The target was proline iminopeptidase, with the sequence: MGNKVNGIYYELYENDSSKRNLVFIHGSGCNHEFLYPLAKELKEFNCYLIDLPGHGESDKQKCDSVDDYIHGVSKFVKQLENVTIIGHSLGGAVCLGVAARRIRSVKKAVILNSGAKFDHVDKNFKNKVLRNKVDRFYLLKSCGSFFCPSMYKLFTKLESDKTLINDLKICGNIDLLNKLRKVKIPTLIITGKNEILTSVDYSEKIHELIKDSELVVVPRTRHMLPIAKRKYVGDLIRTFVRK

The starting design was a 94-residue minibinder: MEDELLSGVDVYIINKDGNRYLFEAIIYRKGDKRYFSITYPQETLPDGTVNGDEMDDESELDPDDSQEEVKRSFARFVADTLGAVSVEVVNINV

Here is the predicted structure of the unmutated complex.
């Protein structure tokens, strides 16, 4: 059963015996359901799967920059305690921004297949986005070999092309590099060795600039690592959260 | 230990723009787990050179995933994503 707080819709998978809250933040053109396969591996914790502002069942909102997403998520996590924020792609950048705000309730961050500035984006892909088009074959290729049969059902619930294109334009303008030194919480950074959409060097740069961080580069995966290797990624997160 | 091939599927797609794609996918076992792997279509340039990269990516299947369901769902997924007007699915049985 979902709820809405301060305009942010979320699904809660609750474990009453746990005091640890995991907040899952989806990427471009997605919604709260997209990271459910990963959250399912972490059922011993309380799992909050949110819709970013302007996505899914969250309040409709015109968002022009990553700061709009950072603000909305920041307001959401202030209502919780003992939070680990977990973000994929665009959601990973949002997590970096939230972590940099040093909100008391946010204790740890997990950054999946992301970056603080996406300055190595394929030129052809970027140019199509600027013309309000998406190279769908390139996106499929960037996902790699990921598949989970339940994932097909999730794809019938993806956001509109208009929302996806807007998110991709926002990603092109993200620059959080100067804010990373403000991140003082333990940060786990995970990416796929074969990434072509969010290059491994983006994760390496985050690791370089966040003093209290760990970097894991997972072989034989690309952008959809959190789903393709969800049990392994789940184990990494579990260990990290319990430290 | 060598991976054990369990099943496969080829998916031929023609999309709304007339573009043609061939996806080759396999299901294999490695230890006590099963994996899914896709070979994405290559691009052959006019001079005959192949423009693409070989990837050995993999995705872990759940223990109760049906191989039939995996292959069927994959074929529908790529067809929907690419806006297919024609889809041909060829199952590769082992």
């Amino acid at each position: 059963m979902g709820n809405k707080v301060n305009g942010i819709y979320y699904e809660l998978y609750e474990n009453d015996s746990s005091k640890r809250n995991l907040v899952f933040i989806h990427g471009s053109g997605c919604n709260h359901e997209f990271l459910y396969p990963l959250a399912k591996e972490l059922k011993e914790f309380n799992c909050y799967l949110i819709d970013l502002p302007g996505h899914g069942e969250s309040d409709k909102q015109k968002c022009d920059s990553v700061d709009d997403y950072i603000h909305g998520v920041s307001k959401f996590v202030k209502q919780l305690e003992n939070v680990t924020i977990i973000g994929h792609s665009l959601g990973g950048a949002v997590c970096l921004g939230v972590a940099a705000r040093r909100i008391r309730s946010v204790k740890k961050a997990v950054i999946l297949n992301s970056g603080a500035k996406f300055d190595h984006v394929d030129k052809n892909f970027k140019n199509k986005v600027l013309r309000n088009k998406v190279d769908r074959f390139y996106l499929l290729k960037s996902c790699g070999s990921f598949f989970c049969p339940s994932m097909y059902k999730l794809f019938t619930k993806l956001e509109s092309d208009k929302t996806l294109i807007n998110d991709l334009k926002i990603c092109g303008n993200i620059d959080l590099l100067n804010k990373l030194r403000k991140v003082k919480i333990p940060t786990l950074i995970i990416t796929g060795k074969n990434e072509i959409l969010t290059s491994v060097d983006y994760s390496e740069k985050i690791h370089e600039l966040i003093k209290d961080s760990e970097l894991v580069v997972v072989p034989r995966t690309r952008h959809m690592l959190p789903i393709a290797k969800r049990k392994y990624v789940g184990d990494l997160i579990r260990t990290f959260v319990r430290k | 230990m060598e991976d054990e091939l369990l099943s496969g599927v080829d998916v031929y797609i023609i999309n709304k723009d007339g573009n043609r794609y061939l996806f080759e996918a396999i299901i294999y076992r490695k230890g006590d787990k099963r994996y899914f792997s896709i070979t994405y279509p290559q691009e052959t340039l006019p001079d005959g050179t192949v423009n693409g990269d070989e990837m050995d990516d993999e995705s872990e299947l759940d223990p109760d995933d049906s191989q039939e369901e995996v292959k069927r769902s994959f074929a529908r997924f790529v067809a929907d994503t690419l806006g297919a007007v024609s889809v041909e699915v060829v199952n590769i049985n082992v």

The site on the target combined a largely hydrophobic surface (Phe137, Leu140, Phe146, Phe147, Pro149, Tyr152, Phe155) with a basic region (Arg220, Arg222, Lys229, Arg230). The binder met the first with its strands and helix, and the second mainly with an acidic loop running from Met55 to Asp62. Throughout, residues numbered above 100 belong to the target and the rest to the binder. All structures and binding outcomes described here were computed, not measured.

## Step 1: Ile38Tyr and Asp57Tyr

Ile38, in strand 3, lay against target Ser145 and hydrogen-bonded to it through the backbone. Loop residue Asp57 bonded to Ser145 and Asn194 and formed a salt bridge with Arg222. The variant's predicted affinity, compared with that of the starting design, was far lower. Tyr38 kept the Ser145 contacts, but Tyr57 merely rested against the target, without hydrogen bonds or salt bridge. Losing that polar anchor was the likelier cause, although the mutations were not separated. The start remained the working design.

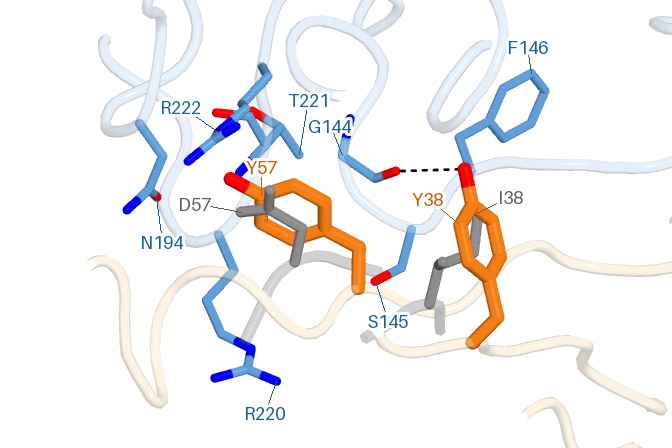
Asp57Tyr and Ile38Tyr near target Ser145, Asn194 and Arg222, with old side chains gray, new ones orange and target residues blue. Throughout, dashed lines are the polar contacts of just the one model drawn; some don't hold up in repeat predictions, and the text doesn't count them.

## Step 2: Phe23Asp, Asp56Glu and Phe74Val

Phe23, in strand 2, touched target Phe137 and Leu140, loop residue Asp56 paired with Arg220, and helical Phe74 grazed Phe147. With these mutations, the binder's predicted affinity fell steeply. No reliable binding arrangement emerged, so new contacts could not be assigned. A carboxylate facing hydrophobic side chains was one plausible liability.

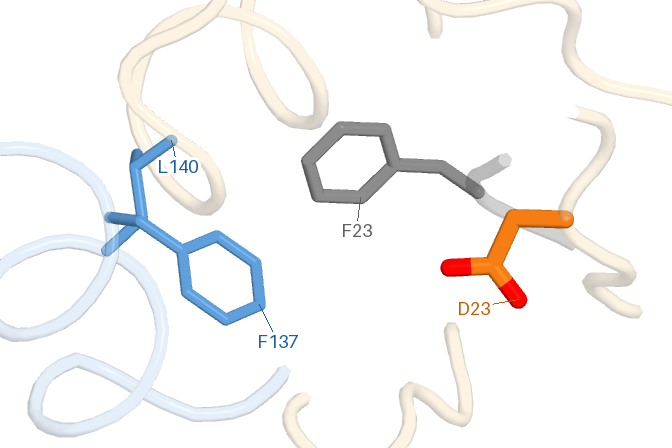
Phe23Asp beside target Phe137 and Leu140, with the variant laid onto the earlier design's pose.

## Step 3: Glu60Lys and Arg76Val

The backbone of loop residue Glu60 bonded to target Ala228 and Arg230, and the residue also touched Lys231. Helical Arg76 lay on Tyr152. Modelled affinity following these mutations, with the working design as reference, decreased greatly. Val76 still reached Tyr152, but Lys60 held no lasting contact, and neighbouring loop residues loosened. The basic region probably repelled the new positive charge.

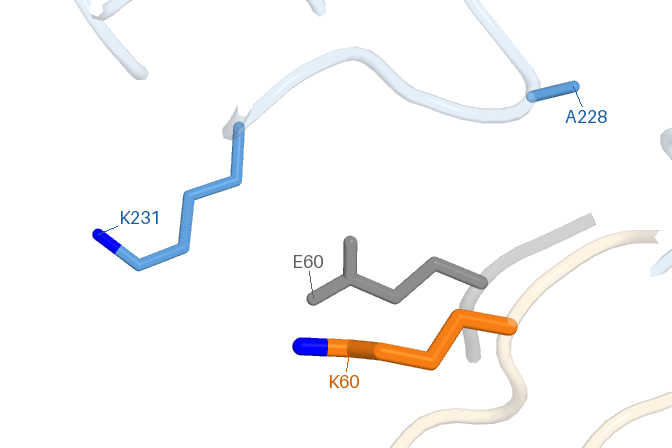
Glu60Lys beside target Ala228 and Lys231.

## Step 4: Asp57Tyr and Glu60Asp

Both mutations lay in the acidic loop, where Asp57 engaged target Ser145, Asn194 and Arg222, and Glu60 held Ala228 and Arg230. The variant's computed affinity was far below that of the working design. The binder shifted on the target, Tyr57 made no polar bonds, and Asp60 only brushed Lys229. Removing the carboxylate at position 57 was again a suspect, though the shorter acid at 60 may have contributed.

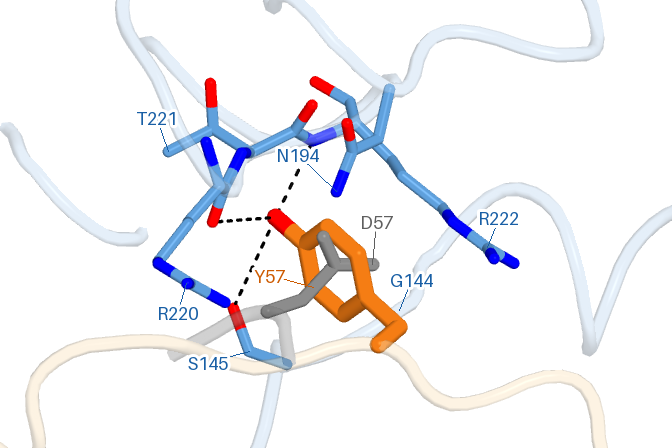
Asp57Tyr among target Ser145, Asn194, Arg220 and Arg222.

## Step 5: Tyr21Met, Asp57Tyr and Leu61Asp

Tyr21, in strand 2, rested on target Phe137. In the loop, Asp57 paired with Arg222, and Leu61 lightly touched Phe147 and Arg230. The binder was modified at all three positions, and its predicted affinity dropped sharply. The variant could not be placed on the target with confidence, leaving no contacts to explain the result. Asp57Tyr had now featured in three large losses, though never alone.

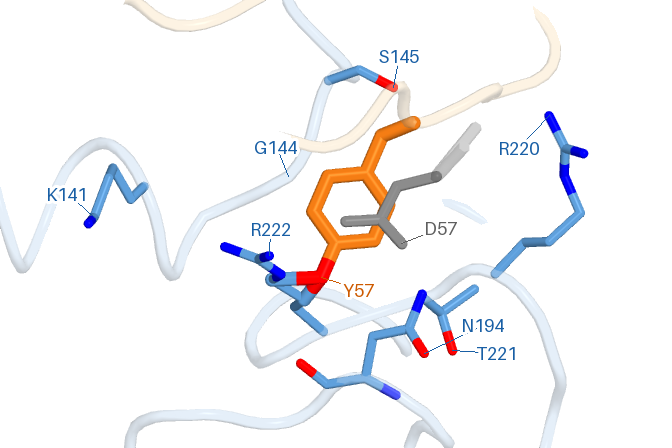
Asp57Tyr with target Lys141, Ser145, Arg220 and Arg222.

## Step 6: Phe36Val and Asp57Glu

Phe36, in strand 3, lay against target Phe147, while Asp57 linked Ser145, Asn194 and Arg222. Expected affinity following these mutations decreased relative to the working design. Val36 scarcely reached Cys148. Glu57 bonded to Ser145 but lost Arg222, and binder Ile38 let go of Ser145. Either the smaller hydrophobe or the longer acid could have been responsible; keeping the charge had not preserved the salt bridge.

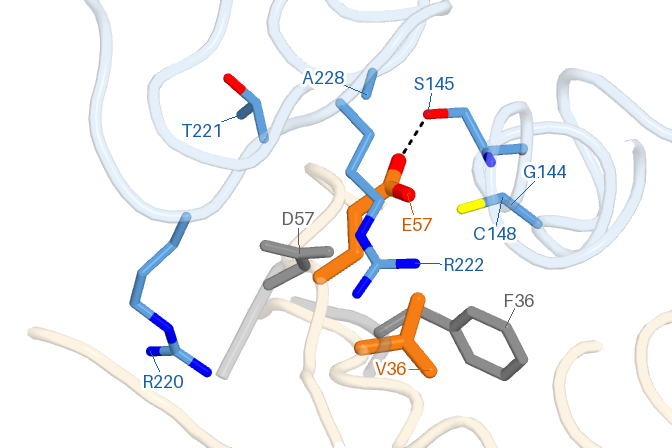
Asp57Glu and Phe36Val near target Ser145, Cys148 and Arg222.

## Step 7: Lys30Arg and Ser73Phe

Lys30, in strand 2, sat near the like charge of target Arg220, and helical Ser73 touched only Phe147. The variant's predicted affinity, compared with that of the working design, was higher. Arg30 remained beside Arg220, whereas Phe73 spread across Phe147, Cys148, Pro149 and Tyr152. Covering this nonpolar patch with a ring was the probable benefit, although neither mutation was tested alone. Both entered the working design.

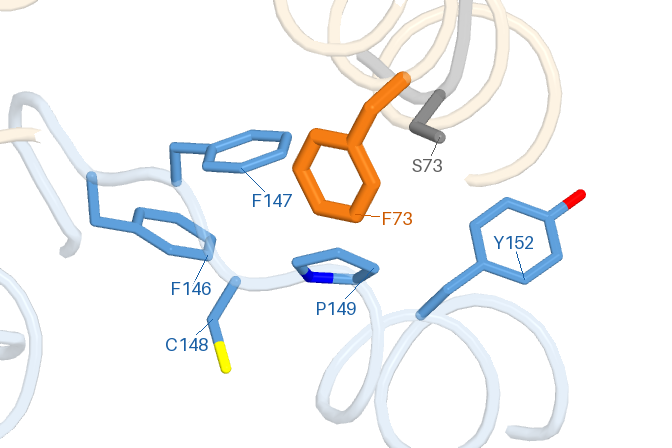
Ser73Phe against target Phe147, Cys148, Pro149 and Tyr152.

## Step 8: Tyr28Asp and Thr81Leu

Tyr28, in strand 2, hydrogen-bonded to target Arg220, and helical Thr81 touched Leu140. With these mutations, the binder's modelled affinity fell a long way. Leu81 kept the Leu140 contact, but Asp28 found no stable partner. Binder Asp57 also drew away from Arg220 and Thr221, and Ile38 lost its bond to Ser145. The tyrosine ring may have helped to support the loop, but an effect of the bulkier Leu81 could not be excluded.

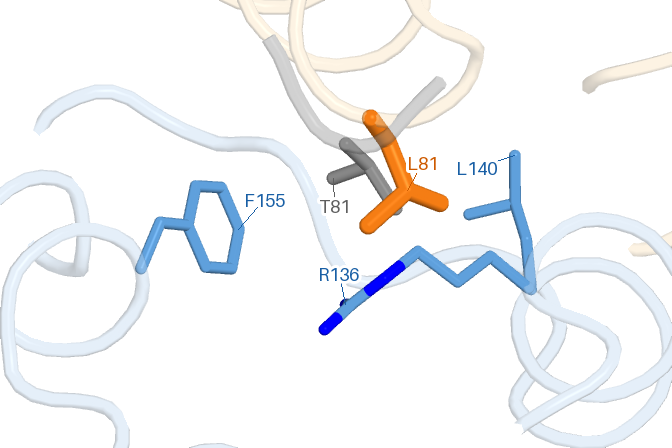
Thr81Leu near target Arg136, Leu140 and Phe155.

## Step 9: Glu58Asn, Asp62Phe and Val70Met

In the loop, Glu58 formed salt bridges with target Arg220 and Lys229 and a backbone bond with Arg220, while Asp62 paired with Arg230. Helical Val70 touched Phe147. Computed affinity following these mutations, with the working design as reference, decreased. The binder moved, Asn58 and Met70 made no persistent contacts, and Phe62 settled on Pro149. Withdrawing two negative charges from the basic region offered a reasonable explanation.

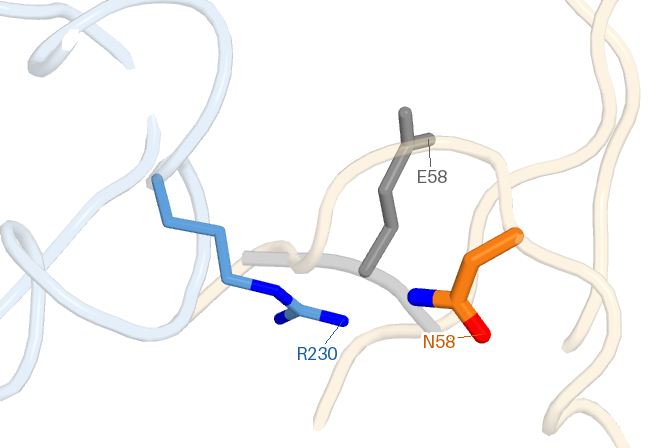
Glu58Asn and target Arg230, with the old binder laid onto the new pose.

## Step 10: Glu54Asn, Phe77Leu and Ser86Thr

Glu54 and Ser86, in strands 4 and 5, had no regular contact with the target. Helical Phe77 lay among Leu140, Phe146 and Phe155. The variant's predicted affinity was about the same as that of the working design. Leu77 kept those partners and added Tyr152, while Asn54 and Thr86 stayed off the interface. An aliphatic side chain apparently could stand in for the ring. The mutations were not carried forward.

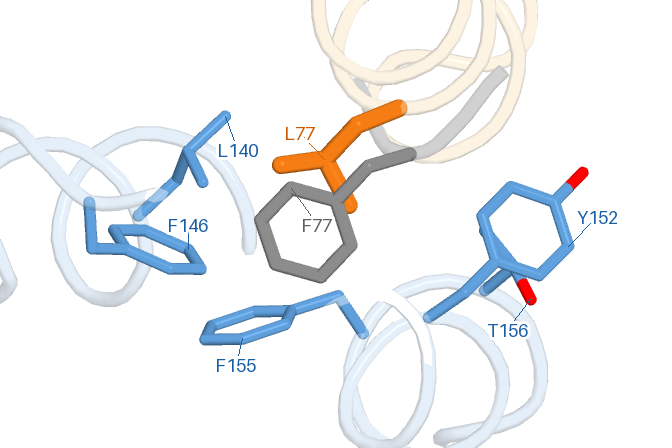
Phe77Leu among target Leu140, Phe146, Tyr152 and Phe155.

## Step 11: Pro41Trp and Leu61Tyr

Pro41, in strand 3, touched target Phe137, and loop residue Leu61 lay on Phe147. The binder was modified at both positions, and its expected affinity rose. Trp41 reached Lys141 as well as Phe137, and Tyr61 stayed on Phe147, although binder Asp62 lost its salt bridge with Arg230. Wider coverage by the larger residue at 41 seemed the likelier source of the gain. Both mutations joined the working design.

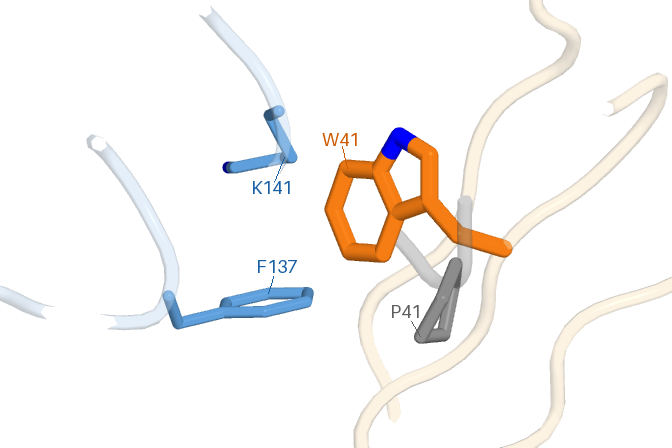
Pro41Trp beside target Phe137 and Lys141.

## Step 12: Trp41Met, Tyr61Leu and Phe77Leu

Trp41 covered target Phe137 and Lys141, Tyr61 touched Phe147, and Phe77 met Leu140, Phe146 and Phe155. Predicted affinity following these mutations increased over that of the working design. Met41 contacted Phe137, Leu140 and Lys141, the restored Leu61 kept Phe147, and Leu77 exchanged Leu140 for Tyr152. Binder Asp53 gained a salt bridge with Lys141, which Met55 now also touched.

Flexible methionine may have fitted the target helix while leaving its lysine accessible. Phe77Leu had been part of a neutral step earlier, which pointed toward the other mutations without isolating either. This variant became the working design.

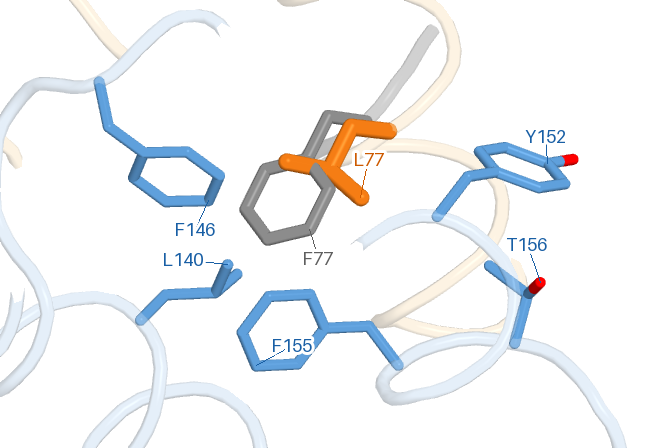
Phe77Leu with target Leu140, Phe146, Tyr152 and Phe155.

## Step 13: Glu58Asp and Val78Arg

Glu58 bridged target Arg220 and Lys229, and helical Val78 rested on Leu140. The variant's modelled affinity, compared with that of the working design, was far lower. Asp58 paired with Arg230 instead and lost the backbone bond to Arg220, while Arg78 made no sustained contact. The shorter acid probably could not span its former partners, and a long charged side chain was a poor match for Leu140.

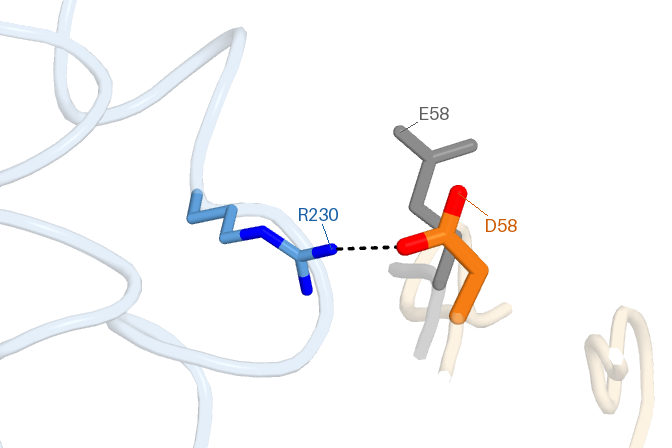
Glu58Asp and target Arg230, with the old binder laid onto the new pose.

## Step 14: Asp53Tyr, Glu60Asp and Thr81Asp

Asp53, in strand 4, paired with target Lys141, the Glu60 backbone bonded to Ala228 and Arg230, and Thr81 touched Arg136 and Leu140. With these mutations, the binder's computed affinity held roughly steady. Tyr53 gave up the salt bridge but lay on Phe137 and Lys141. Asp60 kept the Ala228 bond and paired with Lys229, and Asp81 paired with Arg136. Gains and losses plausibly cancelled, and the working design stayed unchanged.

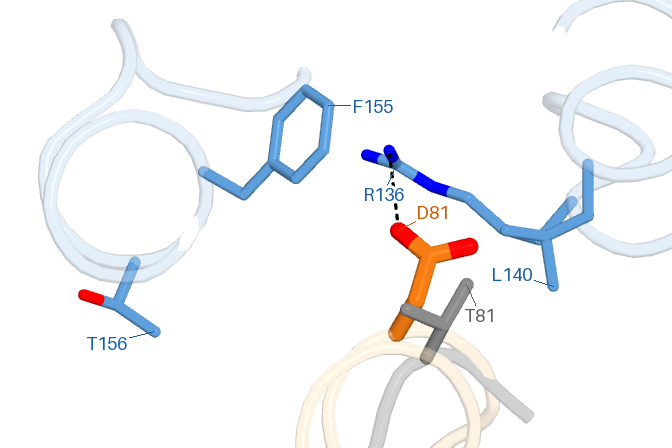
Thr81Asp near target Arg136, Leu140 and Phe155.

## Step 15: Phe36His and Ile38Asn

Both strand 3 residues lay against target Ser145, to which Ile38 also made a backbone bond. Predicted affinity following these mutations, with the working design as reference, decreased. Both new side chains touched Phe147, and Asn38 kept Ser145 while adding a bond to Gly144. These contacts did not readily explain the decline, though burying polar groups in place of hydrophobic ones may have carried a cost. Neither mutation was kept.

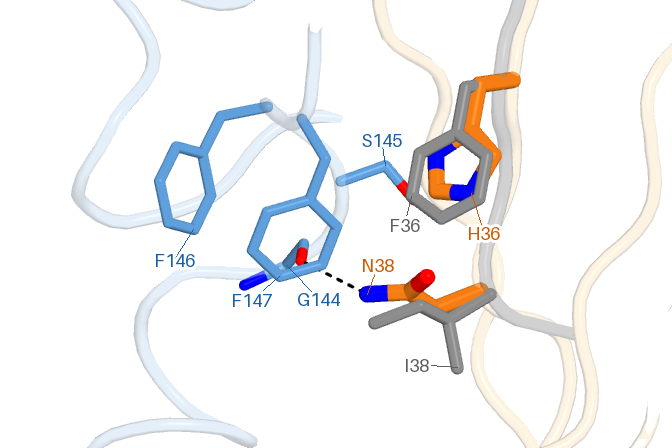
Ile38Asn and Phe36His beside target Gly144, Ser145, Phe146 and Phe147.

## The final design and what the target favored

The best design overall came from step 12: MEDELLSGVDVYIINKDGNRYLFEAIIYRRGDKRYFSITYMQETLPDGTVNGDEMDDESELDPDDSQEEVKRFFARLVADTLGAVSVEVVNINV

It differed from the start by Lys30Arg, Pro41Met, Ser73Phe and Phe77Leu. Its predicted affinity was far higher, and its interface was modelled with confidence.

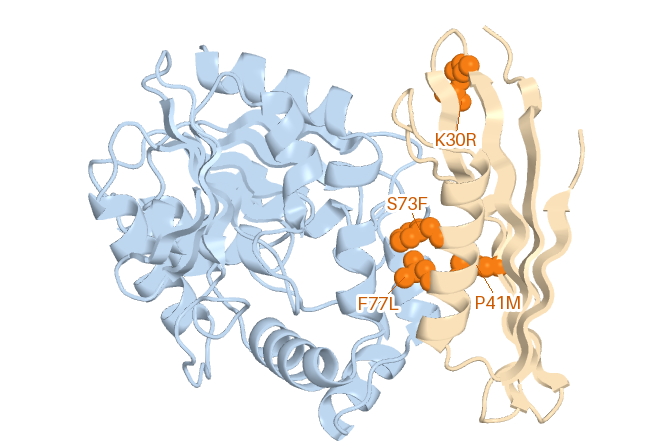
The whole final complex, with the target pale blue, the binder pale orange and the side chains that differ from the start as orange spheres.

Because mutations always came in groups, the preferences of single positions remained inferences. On the hydrophobic surface, the predictions favored broad nonpolar coverage: phenylalanine at binder position 73 over target Phe147 and Pro149, methionine at 41 against Phe137, Leu140 and Lys141, and leucine or phenylalanine at 77. They also favored retaining the hydrophobic Phe23, Phe36, Ile38 and Val78.

In the basic region, they favored an acidic loop with side chains of particular lengths: aspartate at 57 for target Ser145 and Arg222, and glutamate at 58 for Arg220 and Lys229. Position 60 accepted either acid when its backbone bond to Ala228 survived. The predictions argued against tyrosine at 57, neutralizing or resizing the acids at 57 and 58, a positive charge at 60, and charged residues at the nonpolar positions 23 and 78.